# Side chains at the interface of a minibinder and an archease domain protein

The target was an archease domain-containing protein from unclassified Candidatus Omnitrophota. Its binding site spanned a tyrosine-bearing helix and neighbouring loop and strand residues, which a 71-residue minibinder faced with two helices.

Target sequence: MKPYELIDHTADIGIKVYGKDLAELFKNAAFAMFDIIADLSSLKNSVTVDIKKDAPNSEELLVAWLDELLYNFYTKGLIFSQFEIVDLNDSHITAKAFGRHIGENRSRLKTEIKAVTYHELKIENKNNIWQTQLIFDV

Starting binder sequence: RKLTKRERIDVRFDARELLGRFADAAEELGFSVRERNRLQFLFLDRIIEEGNVPPSEIPSFIARHGPIVSR

Backbone model:
Amino acid sequence: MKPYELIDHTADIGIKVYGKDLAELFKNAAFAMFDIIADLSSLKNSVTVDIKKDAPNSEELLVAWLDELLYNFYTKGLIFSQFEIVDLNDSHITAKAFGRHIGENRSRLKTEIKAVTYHELKIENKNNIWQTQLIFDV
Amino acid sequence: RKLTKRERIDVRFDARELLGRFADAAEELGFSVRERNRLQFLFLDRIIEEGNVPPSEIPSFIARHGPIVSR
């Protein structure tokens, strides 16, 4: 009789995200997250979702931004590939996310993201390049 | 047996109406977006385990698992 057994666990996915400013960093993070989730090639956007979030700092704001987009994916079947930042500072974002219902394009789905983590999350400006790591729990 | 990632994706999208109703119920009860995302994963696991979950089980499921995701 086996005293224990290993259980299958999900490997995390990490990325490094860059932007010329904080807005581009937020847009590129959202794009990268959906590029992990699905094949975005040649998809035409037909839906716009308005997003407004507040947070105590820019790292928590980034997570709140991505969590809201994931919510739309899981509850409404929406995938997003373009973003417009209307207003952004270190504690507030107002944005538009452009996407579509995945619908009959379910075969494009690649990876489930369970959570955006705070692990090693640090938004920095190095040599006039905004950057951060993002670790996704998958 | 344990489903592959592709199979989990298929179950999720086959159950999307039920998962949408689940998300609406959790939102009405005041759970944050982050908490609701965690709850729906737990509910998907229940759907996979049971094969079908009637919508009438949603309130009791949220009551049972809500404290766990709120910690």
């Amino acid at each position: 009789m086996k005293p224990y057994e290993l259980i299958d666990h999900t490997a995390d996915i990490g990325i490094k995200v860059y932007g010329k400013d904080l807005a581009e960093l937020f847009k590129n993070a959202a794009f990268a997250m959906f590029d992990i989730i699905a094949d975005l090639s040649s998809l035409k956007n037909s839906v716009t979702v308005d997003i407004k979030k507040d947070a105590p700092n820019s790292e928590e704001l980034l997570v709140a931004w991505l969590d809201e987009l994931l919510y739309n994916f899981y509850t409404k079947g929406l995938i997003f590939s373009q973003f417009e930042i209307v207003d952004l500072n270190d504690s507030h974002i107002t944005a538009k996310a452009f996407g579509r219902h995945i619908g009959e394009n379910r075969s494009r789905l690649k990876t489930e993201i369970k959570a955006v983590t705070y692990h090693e999350l640090k938004i920095e400006n190095k040599n006039n390049i905004w950057q951060t790591q993002l670790i996704f729990d998958v | 047996r344990k489903l592959t990632k592709r199979e989990r994706i298929d179950v999720r999208f086959d159950a999307r109406e039920l998962l949408g109703r689940f998300a609406d119920a959790a939102e009405e009860l005041g759970f944050s977006v982050r908490e609701r995302n965690r709850l729906q994963f737990l509910f998907l696991d229940r759907i996979i385990e049971e094969g079908n979950v009637p919508p009438s089980e949603i309130p009791s499921f949220i009551a049972r698992h809500g404290p766990i995701v709120s910690r």

Binder helix 1 lay mainly against the target's Arg106, Leu109 and Glu112, while helix 2 lay along the target's Asp67, Tyr71 and Tyr74. All structures and binding outcomes here were computed, not measured. Each variant carried one substitution in the binder and was compared with the baseline, the best design up to that point.

## 1. Q40H

Binder Gln40, on helix 2, rested against target Tyr74. Binding was evaluated for Q40H, which was predicted to hurt it severely. The variant could not be placed reliably on the target, so there were no new contacts to explain the loss.

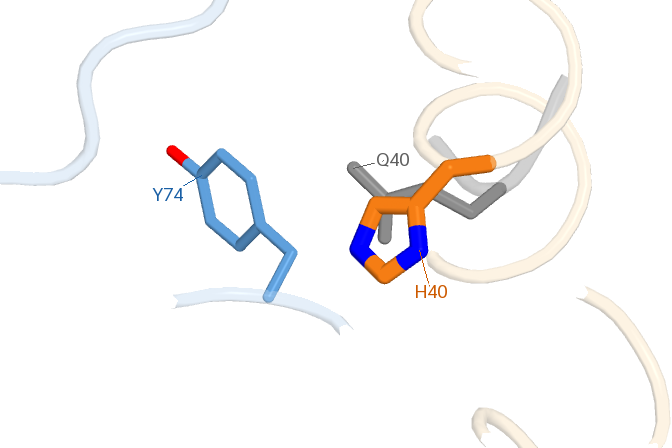
Q40H is overlaid on the baseline pose near target Tyr74, with the old side chain in gray, the new one in orange and the target in blue. Dashes in these pictures mark polar contacts in a single prediction; a bond that most other predictions lack is treated as absent in the text.

## 2. R34S

Binder Arg34, on helix 2, formed a salt bridge with target Asp67, hydrogen-bonded to the backbone of target Val116 and touched target Tyr118. With R34S, binding was expected to decrease relative to the baseline. No dependable bound structure emerged. Serine, short and uncharged, probably could not link those partners.

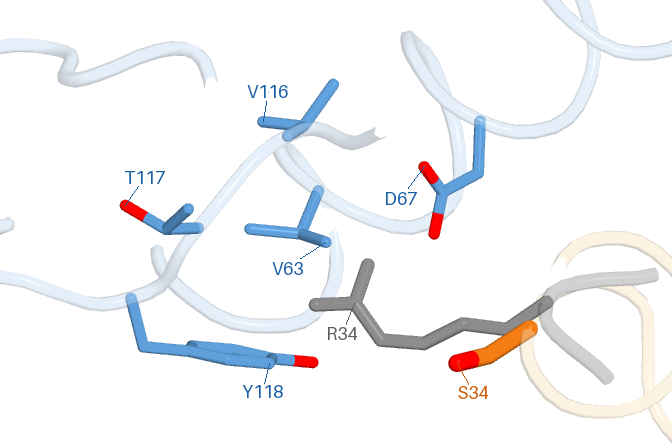
R34S is shown with target Asp67, Val116 and Tyr118.

## 3. Q40F

Q40F put phenylalanine where the binder's glutamine met target Tyr74. In the model, it appeared to leave the binder much worse at binding. Its placement was uncertain and the cause unclear, but offering the tyrosine an aromatic neighbour evidently did not guarantee a gain.

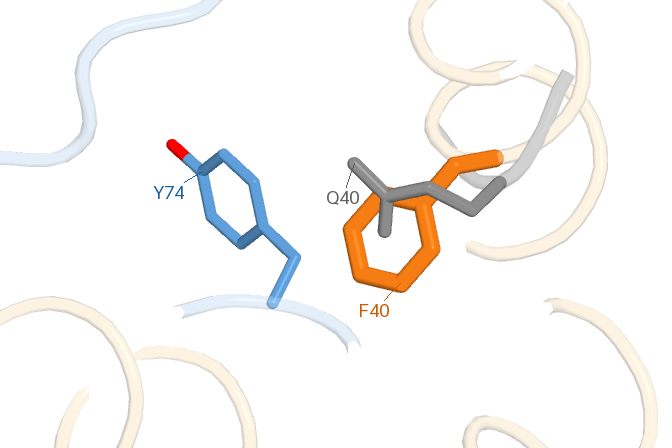
Q40F is overlaid on the baseline pose beside target Tyr74.

## 4. R6Q

Binder Arg6, on helix 1, hydrogen-bonded to the backbone of target Leu109. When R6Q was evaluated, it helped predicted binding, and the variant became the baseline.

Gln6 made no consistent target contact. Elsewhere, binder Phe13 traded target Phe73, Ile102 and Leu109 for Gly103, and binder Ala23 reached target Tyr71. These contacts did not readily explain the gain, though removing a positive charge near target Arg106 and Lys110 may have eased repulsion.

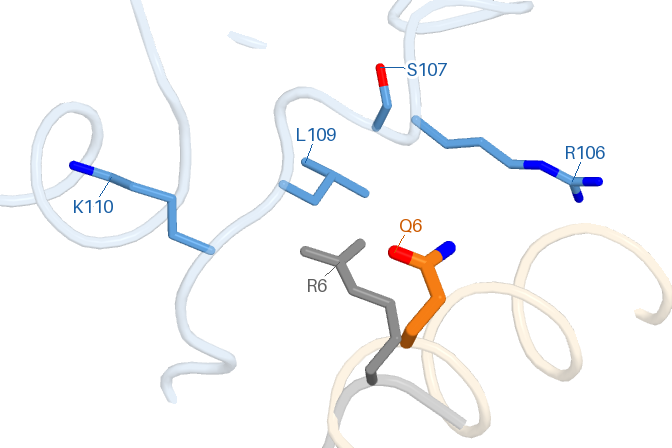
R6Q is shown with target Arg106, Ser107, Leu109 and Lys110.

## 5. I9Y

Binder Ile9, on helix 1, packed against target Leu109. With I9Y, binding was expected to increase greatly over the baseline, and the substitution was carried forward.

Tyr9 kept that contact, added target Phe73, Thr111 and Glu112, and hydrogen-bonded to the Thr111 backbone. Binder Gln6 gained a hydrogen bond to the backbone of target Arg106, while binder Arg12 lost its salt bridge to target Glu112. Tyrosine probably suited this patch because its ring could cover nonpolar surface while its hydroxyl satisfied a backbone group in the loop.

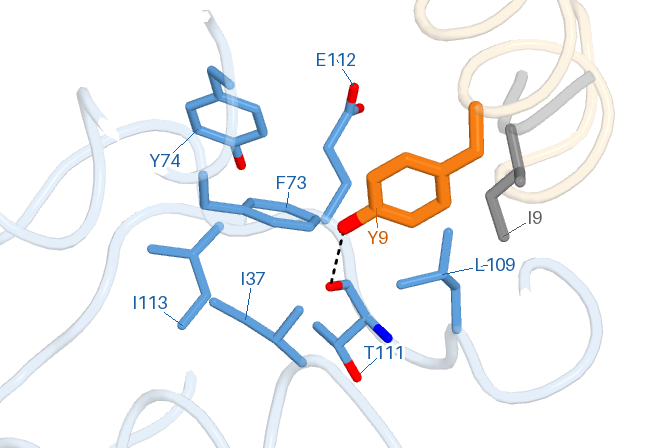
I9Y is shown with target Phe73, Leu109, Thr111 and Glu112.

## 6. R34Y

R34Y replaced the binder arginine that linked target Asp67 and the Val116 backbone. The model suggested a far poorer binder, with no trustworthy bound arrangement. Tyrosine offered bulk but no positive charge, so size alone seemed insufficient beside the aspartate.

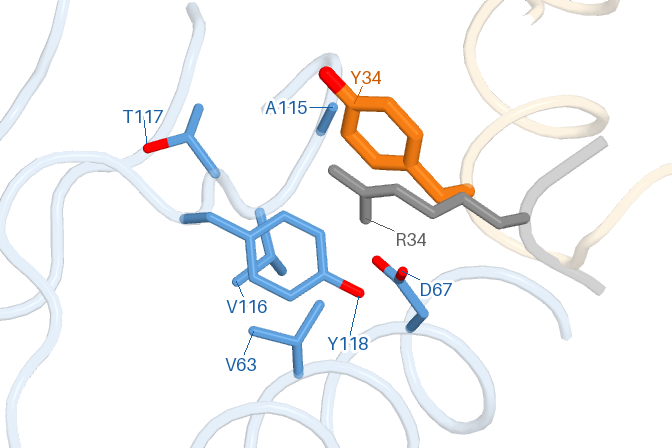
R34Y is shown with target Asp67, Val116 and Tyr118.

## 7. N37L

Binder Asn37, on helix 2, hydrogen-bonded to the backbone of target Asp67 and lay against target Tyr71. Evaluation of N37L predicted that it helped binding, and it joined R6Q and I9Y in the baseline.

Leu37 gave up the hydrogen bond and nestled against target Asp67, Leu70 and Tyr71. Burying nonpolar surface probably outweighed the lost bond, whose net value can be small because polar groups must first shed water.

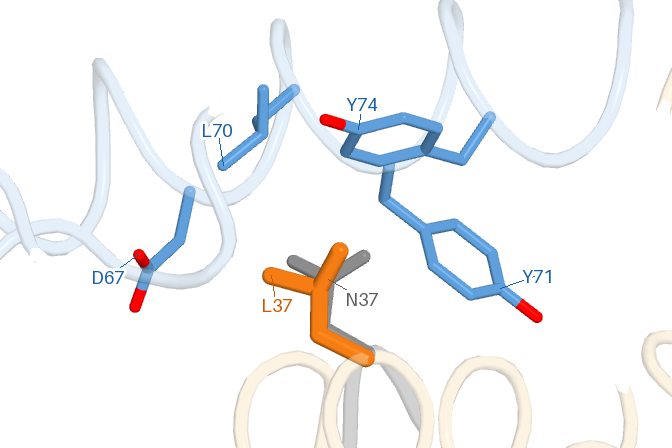
N37L is shown with target Asp67, Leu70, Tyr71 and Tyr74.

## 8. Q40V

Binder Gln40 still lay against target Tyr74. With Q40V, binding was expected to fall far below the baseline. Val40 lost that contact and only grazed target Thr75. Short reach may have contributed, but could not explain the losses with the larger histidine and phenylalanine, which suggested a need for glutamine's particular shape and polarity.

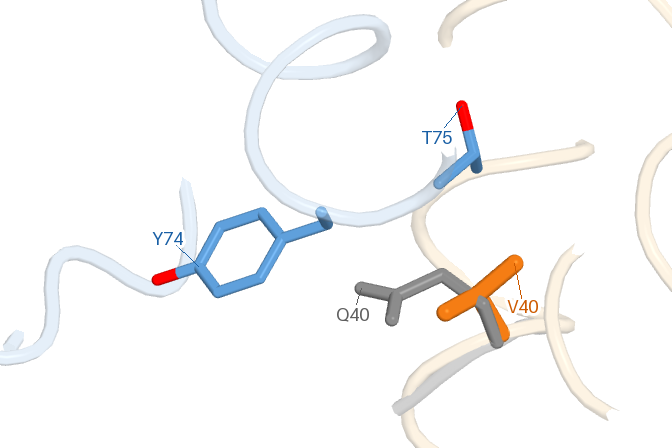
Q40V is shown with target Tyr74 and Thr75.

## 9. F41K

Binder Phe41, on helix 2, sat among target Tyr74, Glu112 and Lys114. In the model, F41K appeared to weaken binding sharply.

Lys41 touched only target Lys114, hydrogen-bonding to its backbone. Binder Tyr9 also lost its contacts with target Phe73 and Glu112 and its hydrogen bond to Thr111. One new bond probably could not replace the ring's broad packing, which may also have helped seat helix 1.

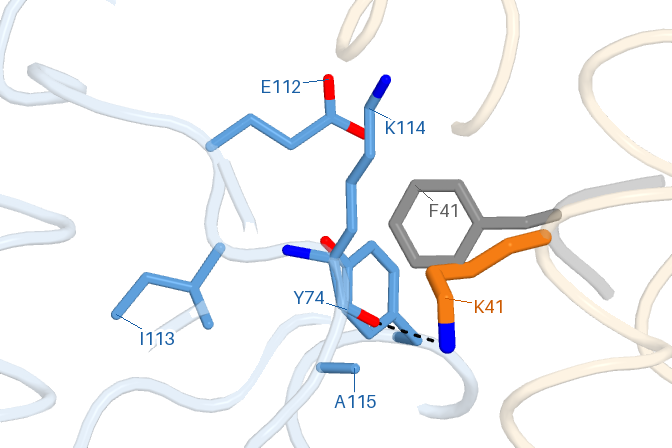
F41K is shown with target Tyr74, Glu112, Ile113 and Lys114.

## 10. R34K

Binder Arg34 engaged target Asp67, Tyr118 and the Val116 backbone. Binding was evaluated for R34K, which was predicted to hurt it badly, and no reliable complex was obtained. Because lysine kept the positive charge, the position probably also depended on arginine's longer reach and its flat guanidinium group, which can donate hydrogen bonds in several directions.

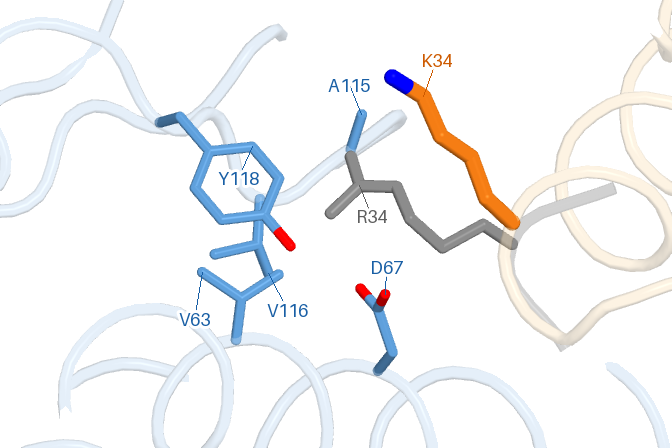
R34K is overlaid on the baseline pose with target Asp67, Val116 and Tyr118.

## 11. V33Q

Binder Val33, on helix 2, fitted against target Asp67, Glu68 and Tyr71. With V33Q, binding was expected to drop steeply from the baseline.

Gln33 hydrogen-bonded to both the side chain and backbone of target Glu68 and still touched Tyr71. However, binder positions 33 and 37 lost target Asp67, and binder Gln40 lost target Tyr74. The longer side chain may have bought its hydrogen bonds by disturbing the fit along helix 2.

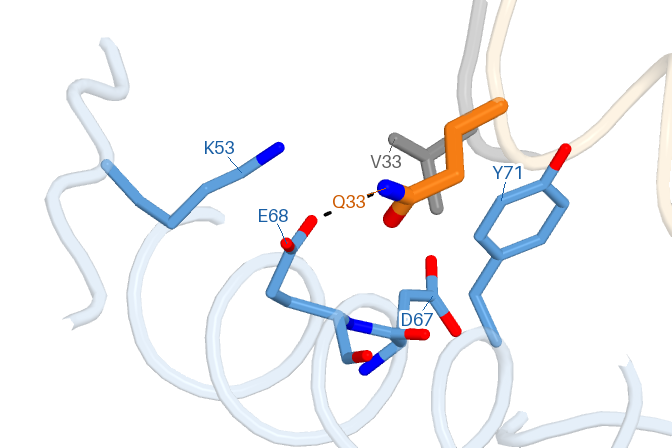
V33Q is shown with target Lys53, Asp67, Glu68 and Tyr71.

## 12. Y9I

Y9I restored the starting isoleucine in place of binder Tyr9, which contacted target Phe73, Leu109, Thr111 and Glu112. In the model, this left the binder much worse at binding. Ile9 reached only target Arg106 and Leu109, with no hydrogen bond from its side chain. Binder Arg12 regained its salt bridge to target Glu112, but apparently this could not make up for the tyrosine.

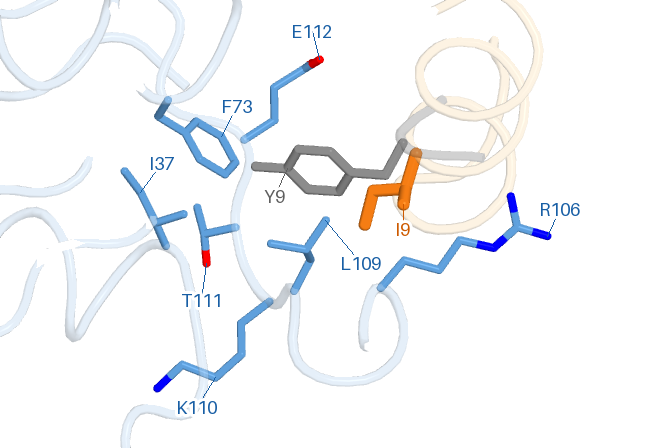
Y9I is shown with target Phe73, Arg106, Leu109, Thr111 and Glu112.

## 13. F13D

Binder Phe13, on helix 1, lay against target Ile102, Arg106 and Leu109. When F13D was evaluated, predicted binding suffered greatly. Asp13 merely brushed target Arg106, forming no salt bridge despite the opposite charge. A small carboxylate was probably a poor cover for this largely nonpolar patch.

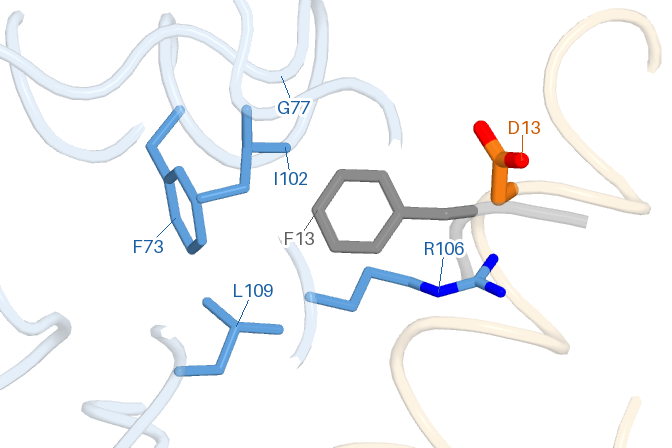
F13D is shown with target Ile102, Arg106 and Leu109.

## 14. R8N

Binder Arg8, on helix 1, leaned on target Glu112 and formed a salt bridge with it. With R8N, binding was expected to decrease substantially relative to the baseline. Asn8 scarcely reached the glutamate, so the loss of both length and charge was the likely cause.

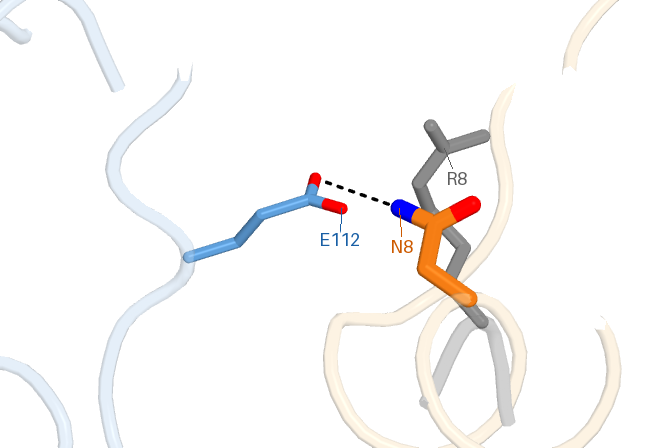
R8N is shown with target Glu112.

## 15. Q40M

Q40M exchanged binder Gln40, beside target Tyr74, for a nonpolar side chain of similar length. The model indicated much weaker binding and gave no convincing placement. Glutamine's amide may have mattered, although its packing contact did not explain why.

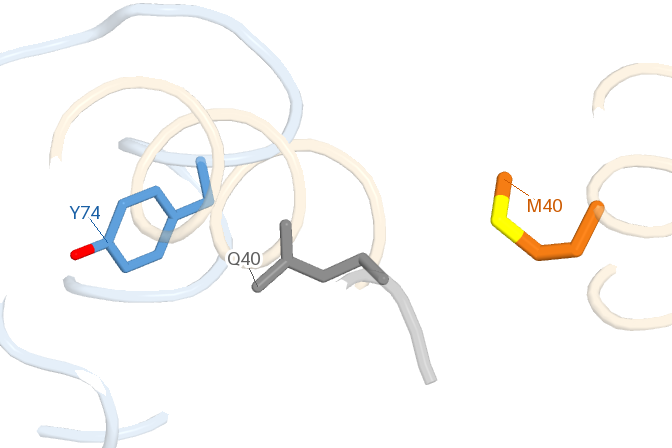
Q40M is overlaid on the baseline pose beside target Tyr74.

## 16. F13E

F13E replaced the binder ring that covered target Ile102, Arg106 and Leu109. On evaluation, it hurt predicted binding, though less than F13D had. Glu13 made only glancing contact with target Arg106, and binder Tyr9 lost its hydrogen bond to target Thr111. As with aspartate, trading nonpolar packing for a charge was the probable cost.

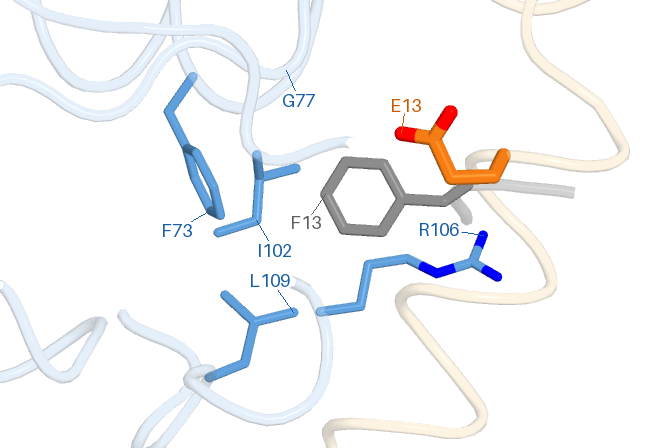
F13E is shown with target Ile102, Arg106 and Leu109.

## The resulting design

The best design carried R6Q, I9Y and N37L. It was predicted to bind far better than the start, with a confidently modelled interface.

Final binder sequence: RKLTKQERYDVRFDARELLGRFADAAEELGFSVRERLRLQFLFLDRIIEEGNVPPSEIPSFIARHGPIVSR

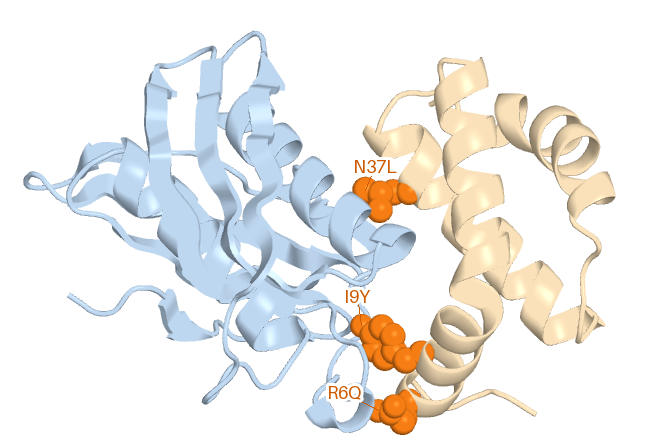
The final complex is shown with the target in pale blue, the binder in pale orange and the R6Q, I9Y and N37L side chains as orange spheres.

## What the target wanted from a binder

On binder helix 1, the predictions favored Tyr9 to pack against the target loop and hydrogen-bond to its Thr111 backbone, Phe13 to cover target Ile102 and Leu109, and Arg8 to pair with target Glu112. Neutral glutamine was preferred to arginine at position 6.

On helix 2, they favored compact Val33 and nonpolar Leu37 against target Tyr71, Gln40 and aromatic Phe41 against target Tyr74, and Arg34 to link target Asp67 with the Val116 backbone.

The predictions argued against acids at binder position 13, lysine at 41, glutamine at 33, and the smaller residues tried at 8 and 9. They also disfavored every tested replacement for binder Arg34 or Gln40, even those that kept a similar charge or length.